Side-chain replacements in a minibinder against a bacterial PD-(D/E)XK nuclease superfamily protein

The binder covers a largely helical surface of its target, a bacterial PD-(D/E)XK nuclease superfamily protein, where helices and flanking loops present a mixture of nonpolar, polar and charged side chains. The binder is a 63-residue design with three helices. Every structure and effect described here is computed by prediction, and none is measured.

Target sequence: MIQNEISYYEEFSKKFSQYLNTYLGDNYSVFYSCNKTLDFIIYDLEKQSGITIKEEGIYIPKLKVDIVFAIINPDKKVRLILIEAKYLNQLSLKDYSQLVGYLQVAKTIDLGLLLLIQKGMSSNKLSNDFQEIVRLKKLPMDWFIDMKKINEQYNFKTGIINYLPAGGIDWIDTADINGISSFEELAEILRM

Starting binder sequence: MSDEEEDLAIFAKGYRLTEEFVEEHGPDVPKEKIYDYLMEAGKDTDDNGIFFFAANVWIYLHS

Each mutant is built on the best design so far and compared with it. Replacements always refer to binder residues.

The first mutant, D7->F with D46->N, shows far better predicted binding than the start. In binder helix 1, D7 lies against target K94 and near the like-charged D129, whereas F7 rests on target L93 and S97, plausibly exchanging repulsion for nonpolar contact. Loop residue 46 loses its salt bridge to target K94, as does binder D47, while binder D3 gains hydrogen bonds to target S127 and the L93 backbone. Both replacements are carried forward.

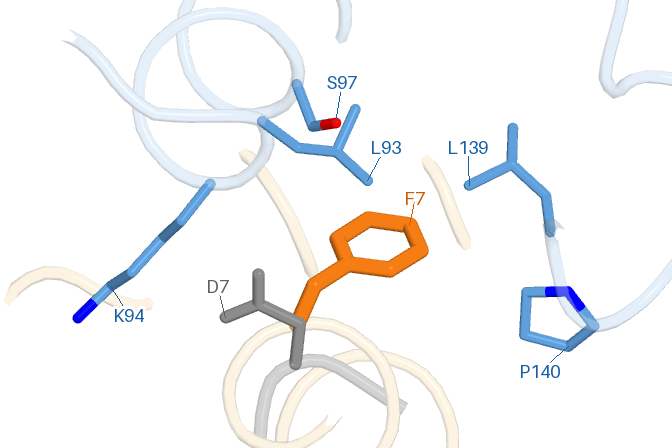
D7->F, with the old side chain in gray, the new one in orange, and target L93, K94, S97, L139 and P140 in blue. Throughout, dashed lines are the polar contacts of just the one model drawn; the text goes by what most predictions agree on, which may be fewer bonds.

With D36->Y and N56->H, modelled engagement of the target wanes sharply. In helix 2, Y36 still touches target Y59 but lacks the hydrogen bond that D36 makes to it. In helix 3, H56 keeps a hydrogen bond to target Q104 and adds one to Q153, while binder D3 loses its hold on target L93. Either replacement could be responsible, and neither is kept.

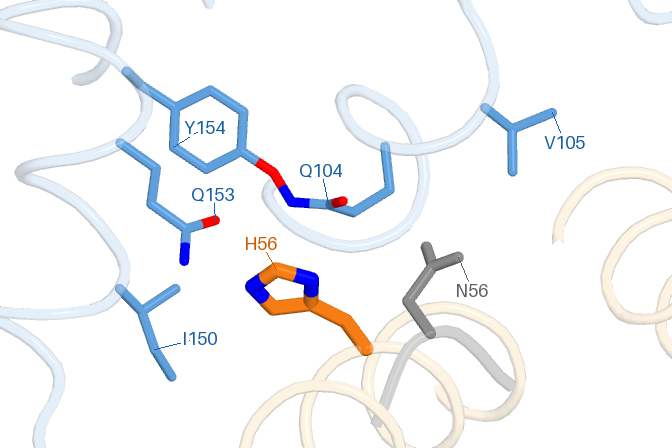
N56->H with target Q104, I150, Q153 and Y154.

Predicted affinity following D3->F and G49->I turns out far lower. D3 hydrogen-bonds to target S92, S127 and the backbone of L93 and K94, which a phenyl ring cannot do. G49 lies close to the target helix bearing S97 and G101, where a branched side chain may not fit. The mutant cannot be placed reliably on the target, so both explanations are tentative, and it is set aside.

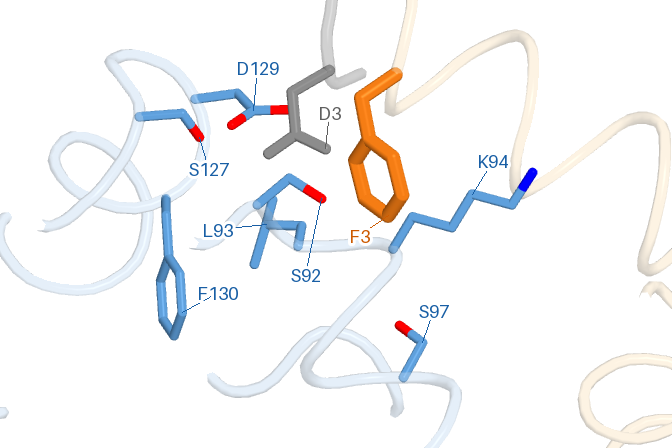
D3->F with target S92, L93, K94, S127 and D129.

F7->W alone is a predicted loss for binding. The indole retains the contacts with target L93 and S97, reaches F144 and adds a hydrogen bond to S97, although binder E6 no longer rests on target K94. These contacts do not readily explain the loss; the larger ring may shift helix 1. F7 stays.

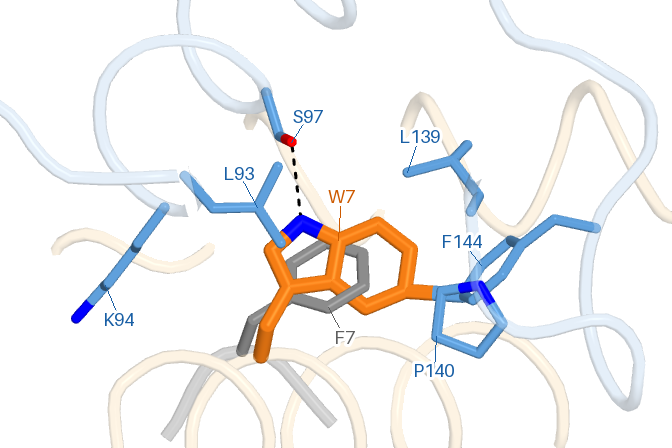
F7->W with target L93, K94, S97 and F144.

For the mutant combining F7->N and M39->F, the computed verdict is a greatly impaired binder. N7 hydrogen-bonds to target S97 but gives up the packing against L93. In helix 2, M39 lies on target P61 and L63, whereas F39 meets K62 instead. The loss of nonpolar partners at both sites is a likely cause, and the pair is dropped.

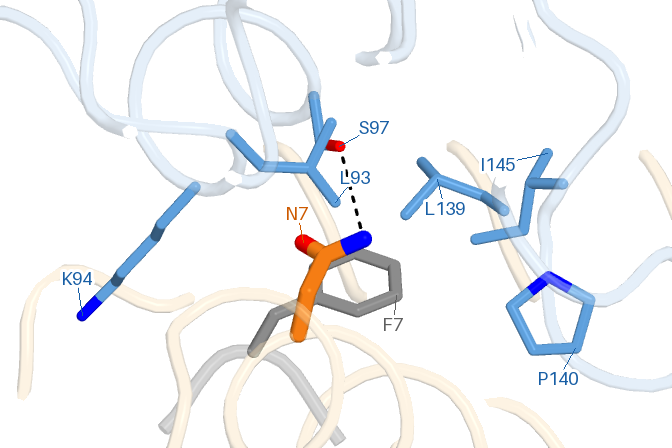
F7->N with target L93, K94, S97 and P140.

Y35->D is predicted to be strongly affinity-reducing. Y35 in helix 2 spans target Y59 and V105, while the short aspartate reaches only V105. Removing the ring and placing a charge beside a nonpolar patch probably both carry a cost, and binder D3 also loses contact with target L93. Y35 is retained.

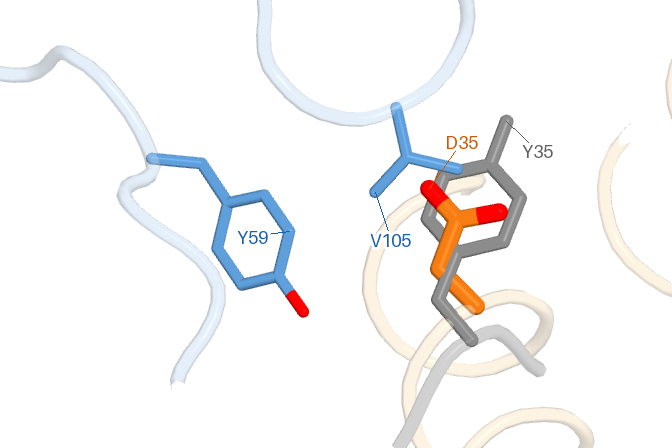
Y35->D with target Y59 and V105.

The N46->D mutant, which restores the starting residue, shows better predicted binding. Either side chain only grazes target Q98, so local contacts do not explain the gain, though longer-range attraction to target K94 is conceivable. This becomes the best design so far. It differs from the start only by D7->F, which therefore accounts for its advantage over the start.

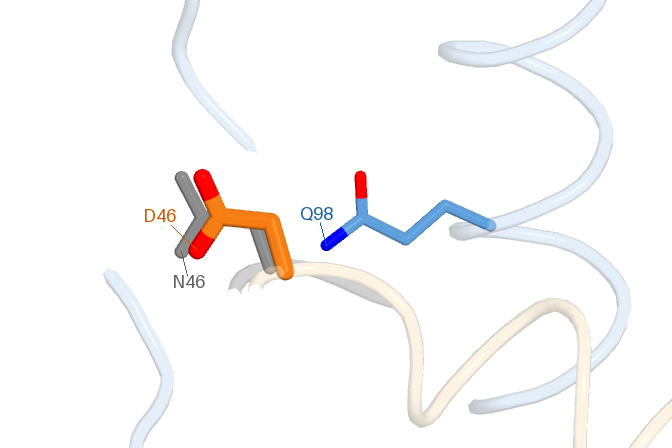
N46->D with target Q98.

Modelled engagement by the mutant carrying E32->G and D46->Q wanes. E32 in helix 2 leans on target Y59, which glycine scarcely reaches, and Q46 remains as marginal to target Q98 as D46. Reduced packing, a more flexible helix or the removal of negative charge could each contribute. Neither replacement is adopted.

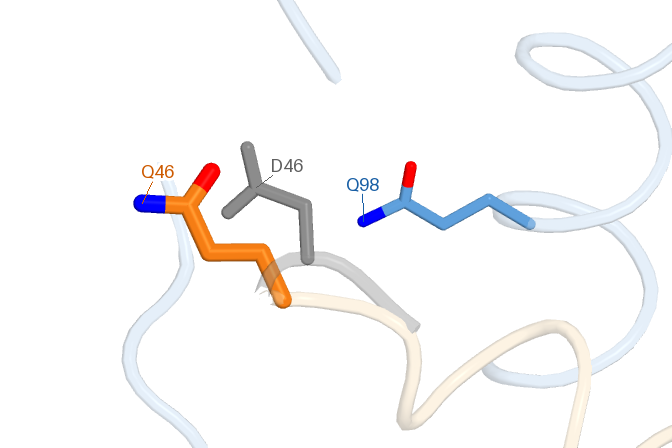
D46->Q with target Q98.

Predicted affinity following D3->S turns out about the same. Serine keeps the contact with target S92 and the hydrogen bond to the L93 backbone. It loses the bonds to target S127 and the K94 backbone but also removes a negative charge near D129, and these effects may cancel. The best design so far keeps D3.

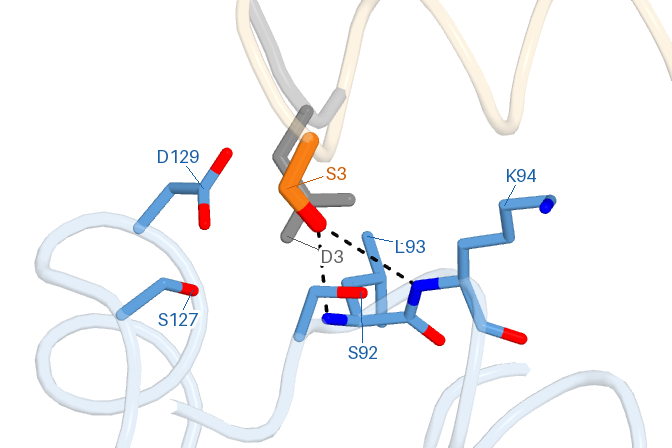
D3->S with target S92, L93, K94, S127 and D129.

The pair E4->L and Y60->K is roughly binding-neutral in the prediction. L4 removes another negative charge near target D129, preserves the backbone hydrogen bond to it, and lies against D129 and L139 in place of W143. In helix 3, Y60 rests on target K149 and I150, whereas K60 only brushes Q153. A gain at one site may mask a loss at the other, or both may matter little. The pair is not carried forward.

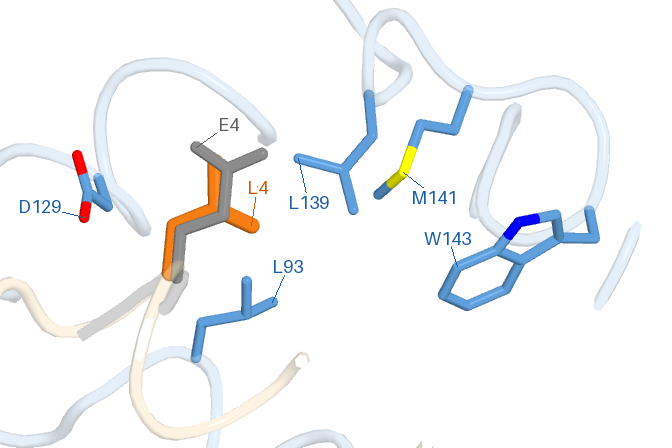
E4->L with target D129, L139, M141 and W143.

For Y35->V with M39->F, the computed verdict is a much impaired binder. V35 still touches target Y59 and V105, though valine offers less surface than tyrosine. F39 again leaves target P61 and L63 for K62. Both mutants containing F39 fare badly, which casts suspicion on the rigid ring, but neither tests it alone. Y35 and M39 remain.

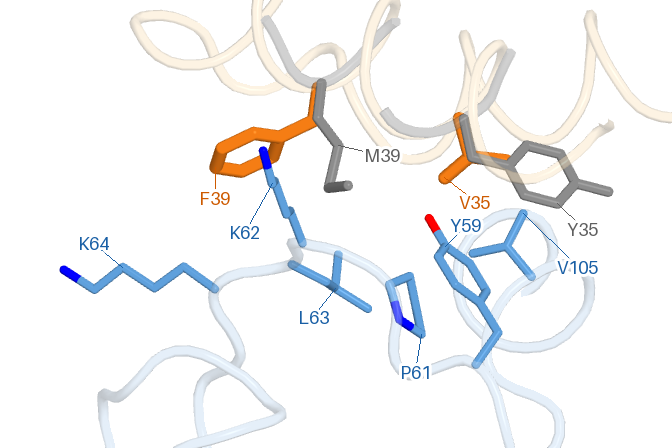
Y35->V and M39->F with target Y59, P61, K62, L63 and V105.

Together, E4->L and F53->I are predicted to be affinity-enhancing. L4 sheds the charge near target D129 while keeping the backbone hydrogen bond and, this time, the contact with W143. In helix 3, F53 touches target S97, M141 and M147; I53 exchanges M147 for V100 and G101, suggesting a closer fit against the target helix. The earlier neutral result with L4 points toward I53 as the contributor, but neither replacement is isolated. Both enter the best design so far.

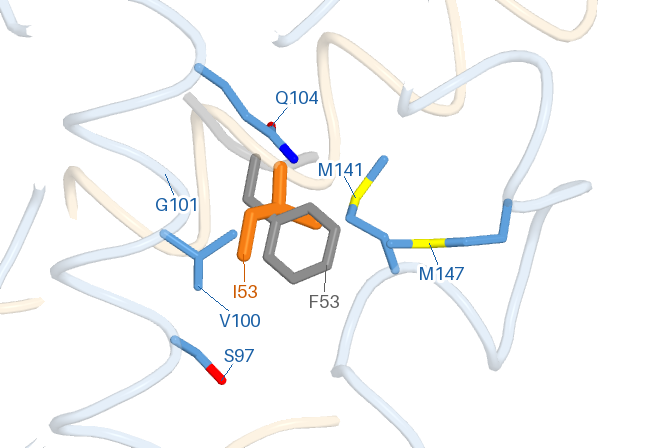
F53->I with target S97, V100, G101, M141 and M147.

The mutant with M39->I and D46->N shows essentially unchanged predicted binding. Unlike phenylalanine, I39 holds on to target P61 and L63 while adding K62. Residue 46 makes a backbone hydrogen bond to target Q98 with either side chain. Because aspartate is preferred there in the earlier single comparison, offsetting effects are possible. Neither replacement is kept.

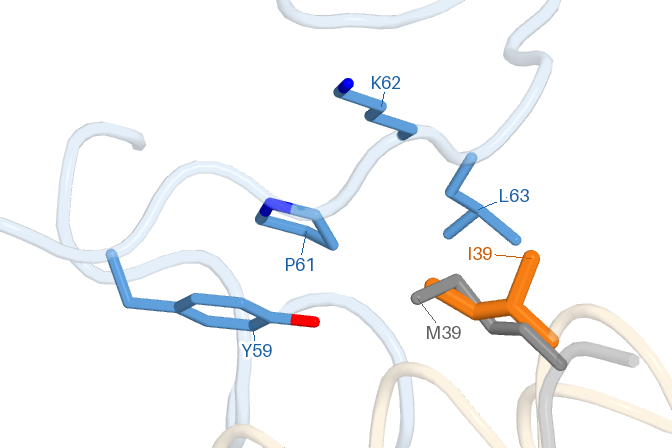
M39->I with target Y59, P61, K62 and L63.

With D3->H and F52->L, modelled engagement wanes steeply. H3 stays near target S92, S127 and D129 but loses the hydrogen bonds to S127 and the L93 backbone. F52 in helix 3 contacts target L63, G101, Y102 and V105, whereas leucine reaches only G101 and V105 and probably underfills the site. The two effects cannot be separated, and the mutant is set aside.

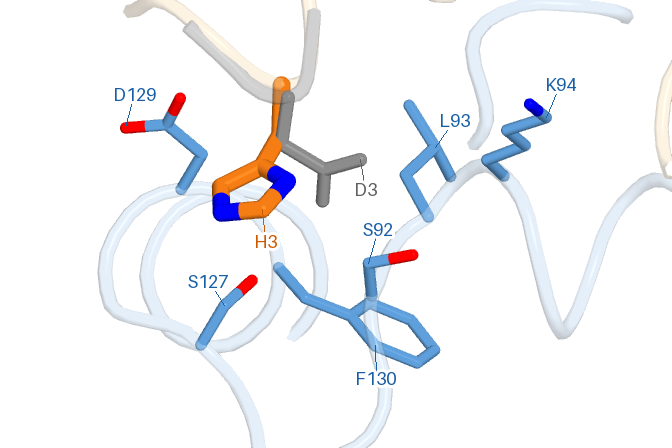
D3->H with target S92, L93, S127 and D129.

Predicted affinity following E32->K and I53->N turns out far lower. K32 lies against target Y59 as glutamate does, although the charge is reversed. N53 forms a hydrogen bond to target Q104 but abandons the packing against S97, V100, G101 and M141. A polar amide in this mostly nonpolar site is a plausible cause, though K32 may share the blame, and the salt bridge from binder D47 to target K94 also disappears. Neither replacement is adopted.

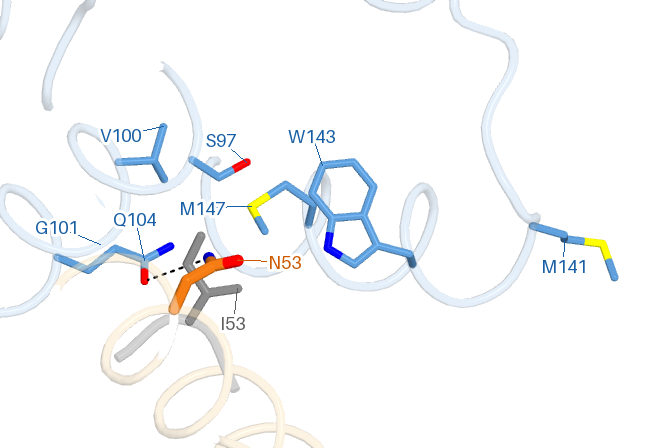
I53->N with target S97, V100, G101, Q104 and M141.

The best design overall carries E4->L, D7->F and F53->I. It is predicted to bind far better than the start, and its interface is modelled with confidence.

Final binder sequence: MSDLEEFLAIFAKGYRLTEEFVEEHGPDVPKEKIYDYLMEAGKDTDDNGIFFIAANVWIYLHS

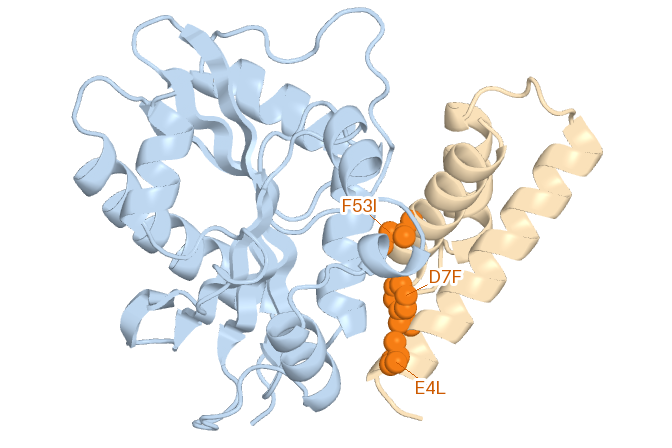
The final complex, with the target in pale blue, the binder in pale orange, and the side chains that differ from the start as orange spheres.

Against this target, the predictions favor nonpolar side chains of well-matched size on all three binder helices. The clearest evidence supports phenylalanine at position 7, against target L93 and S97, and tyrosine at position 35, across target Y59 and V105. Paired replacements suggest methionine or isoleucine at 39 for target P61 and L63, phenylalanine at 52 for target L63 and Y102, and isoleucine at 53 for target V100 and G101, accompanied by leucine at 4 near target D129 and W143.

Around this core, the predictions favor a small hydrogen-bonding residue, aspartate or serine, at binder position 3, aspartate at 46 in at least one background, and possibly the hydrogen bond from binder D36 to target Y59. They disfavor aspartate at 7 or 35 and tryptophan at 7. With less certainty, they also disfavor rings at 3 or 39, bulk at 49, smaller side chains at 35 or 52, and asparagine at 7 or 53, where a new hydrogen bond comes at the expense of nonpolar packing.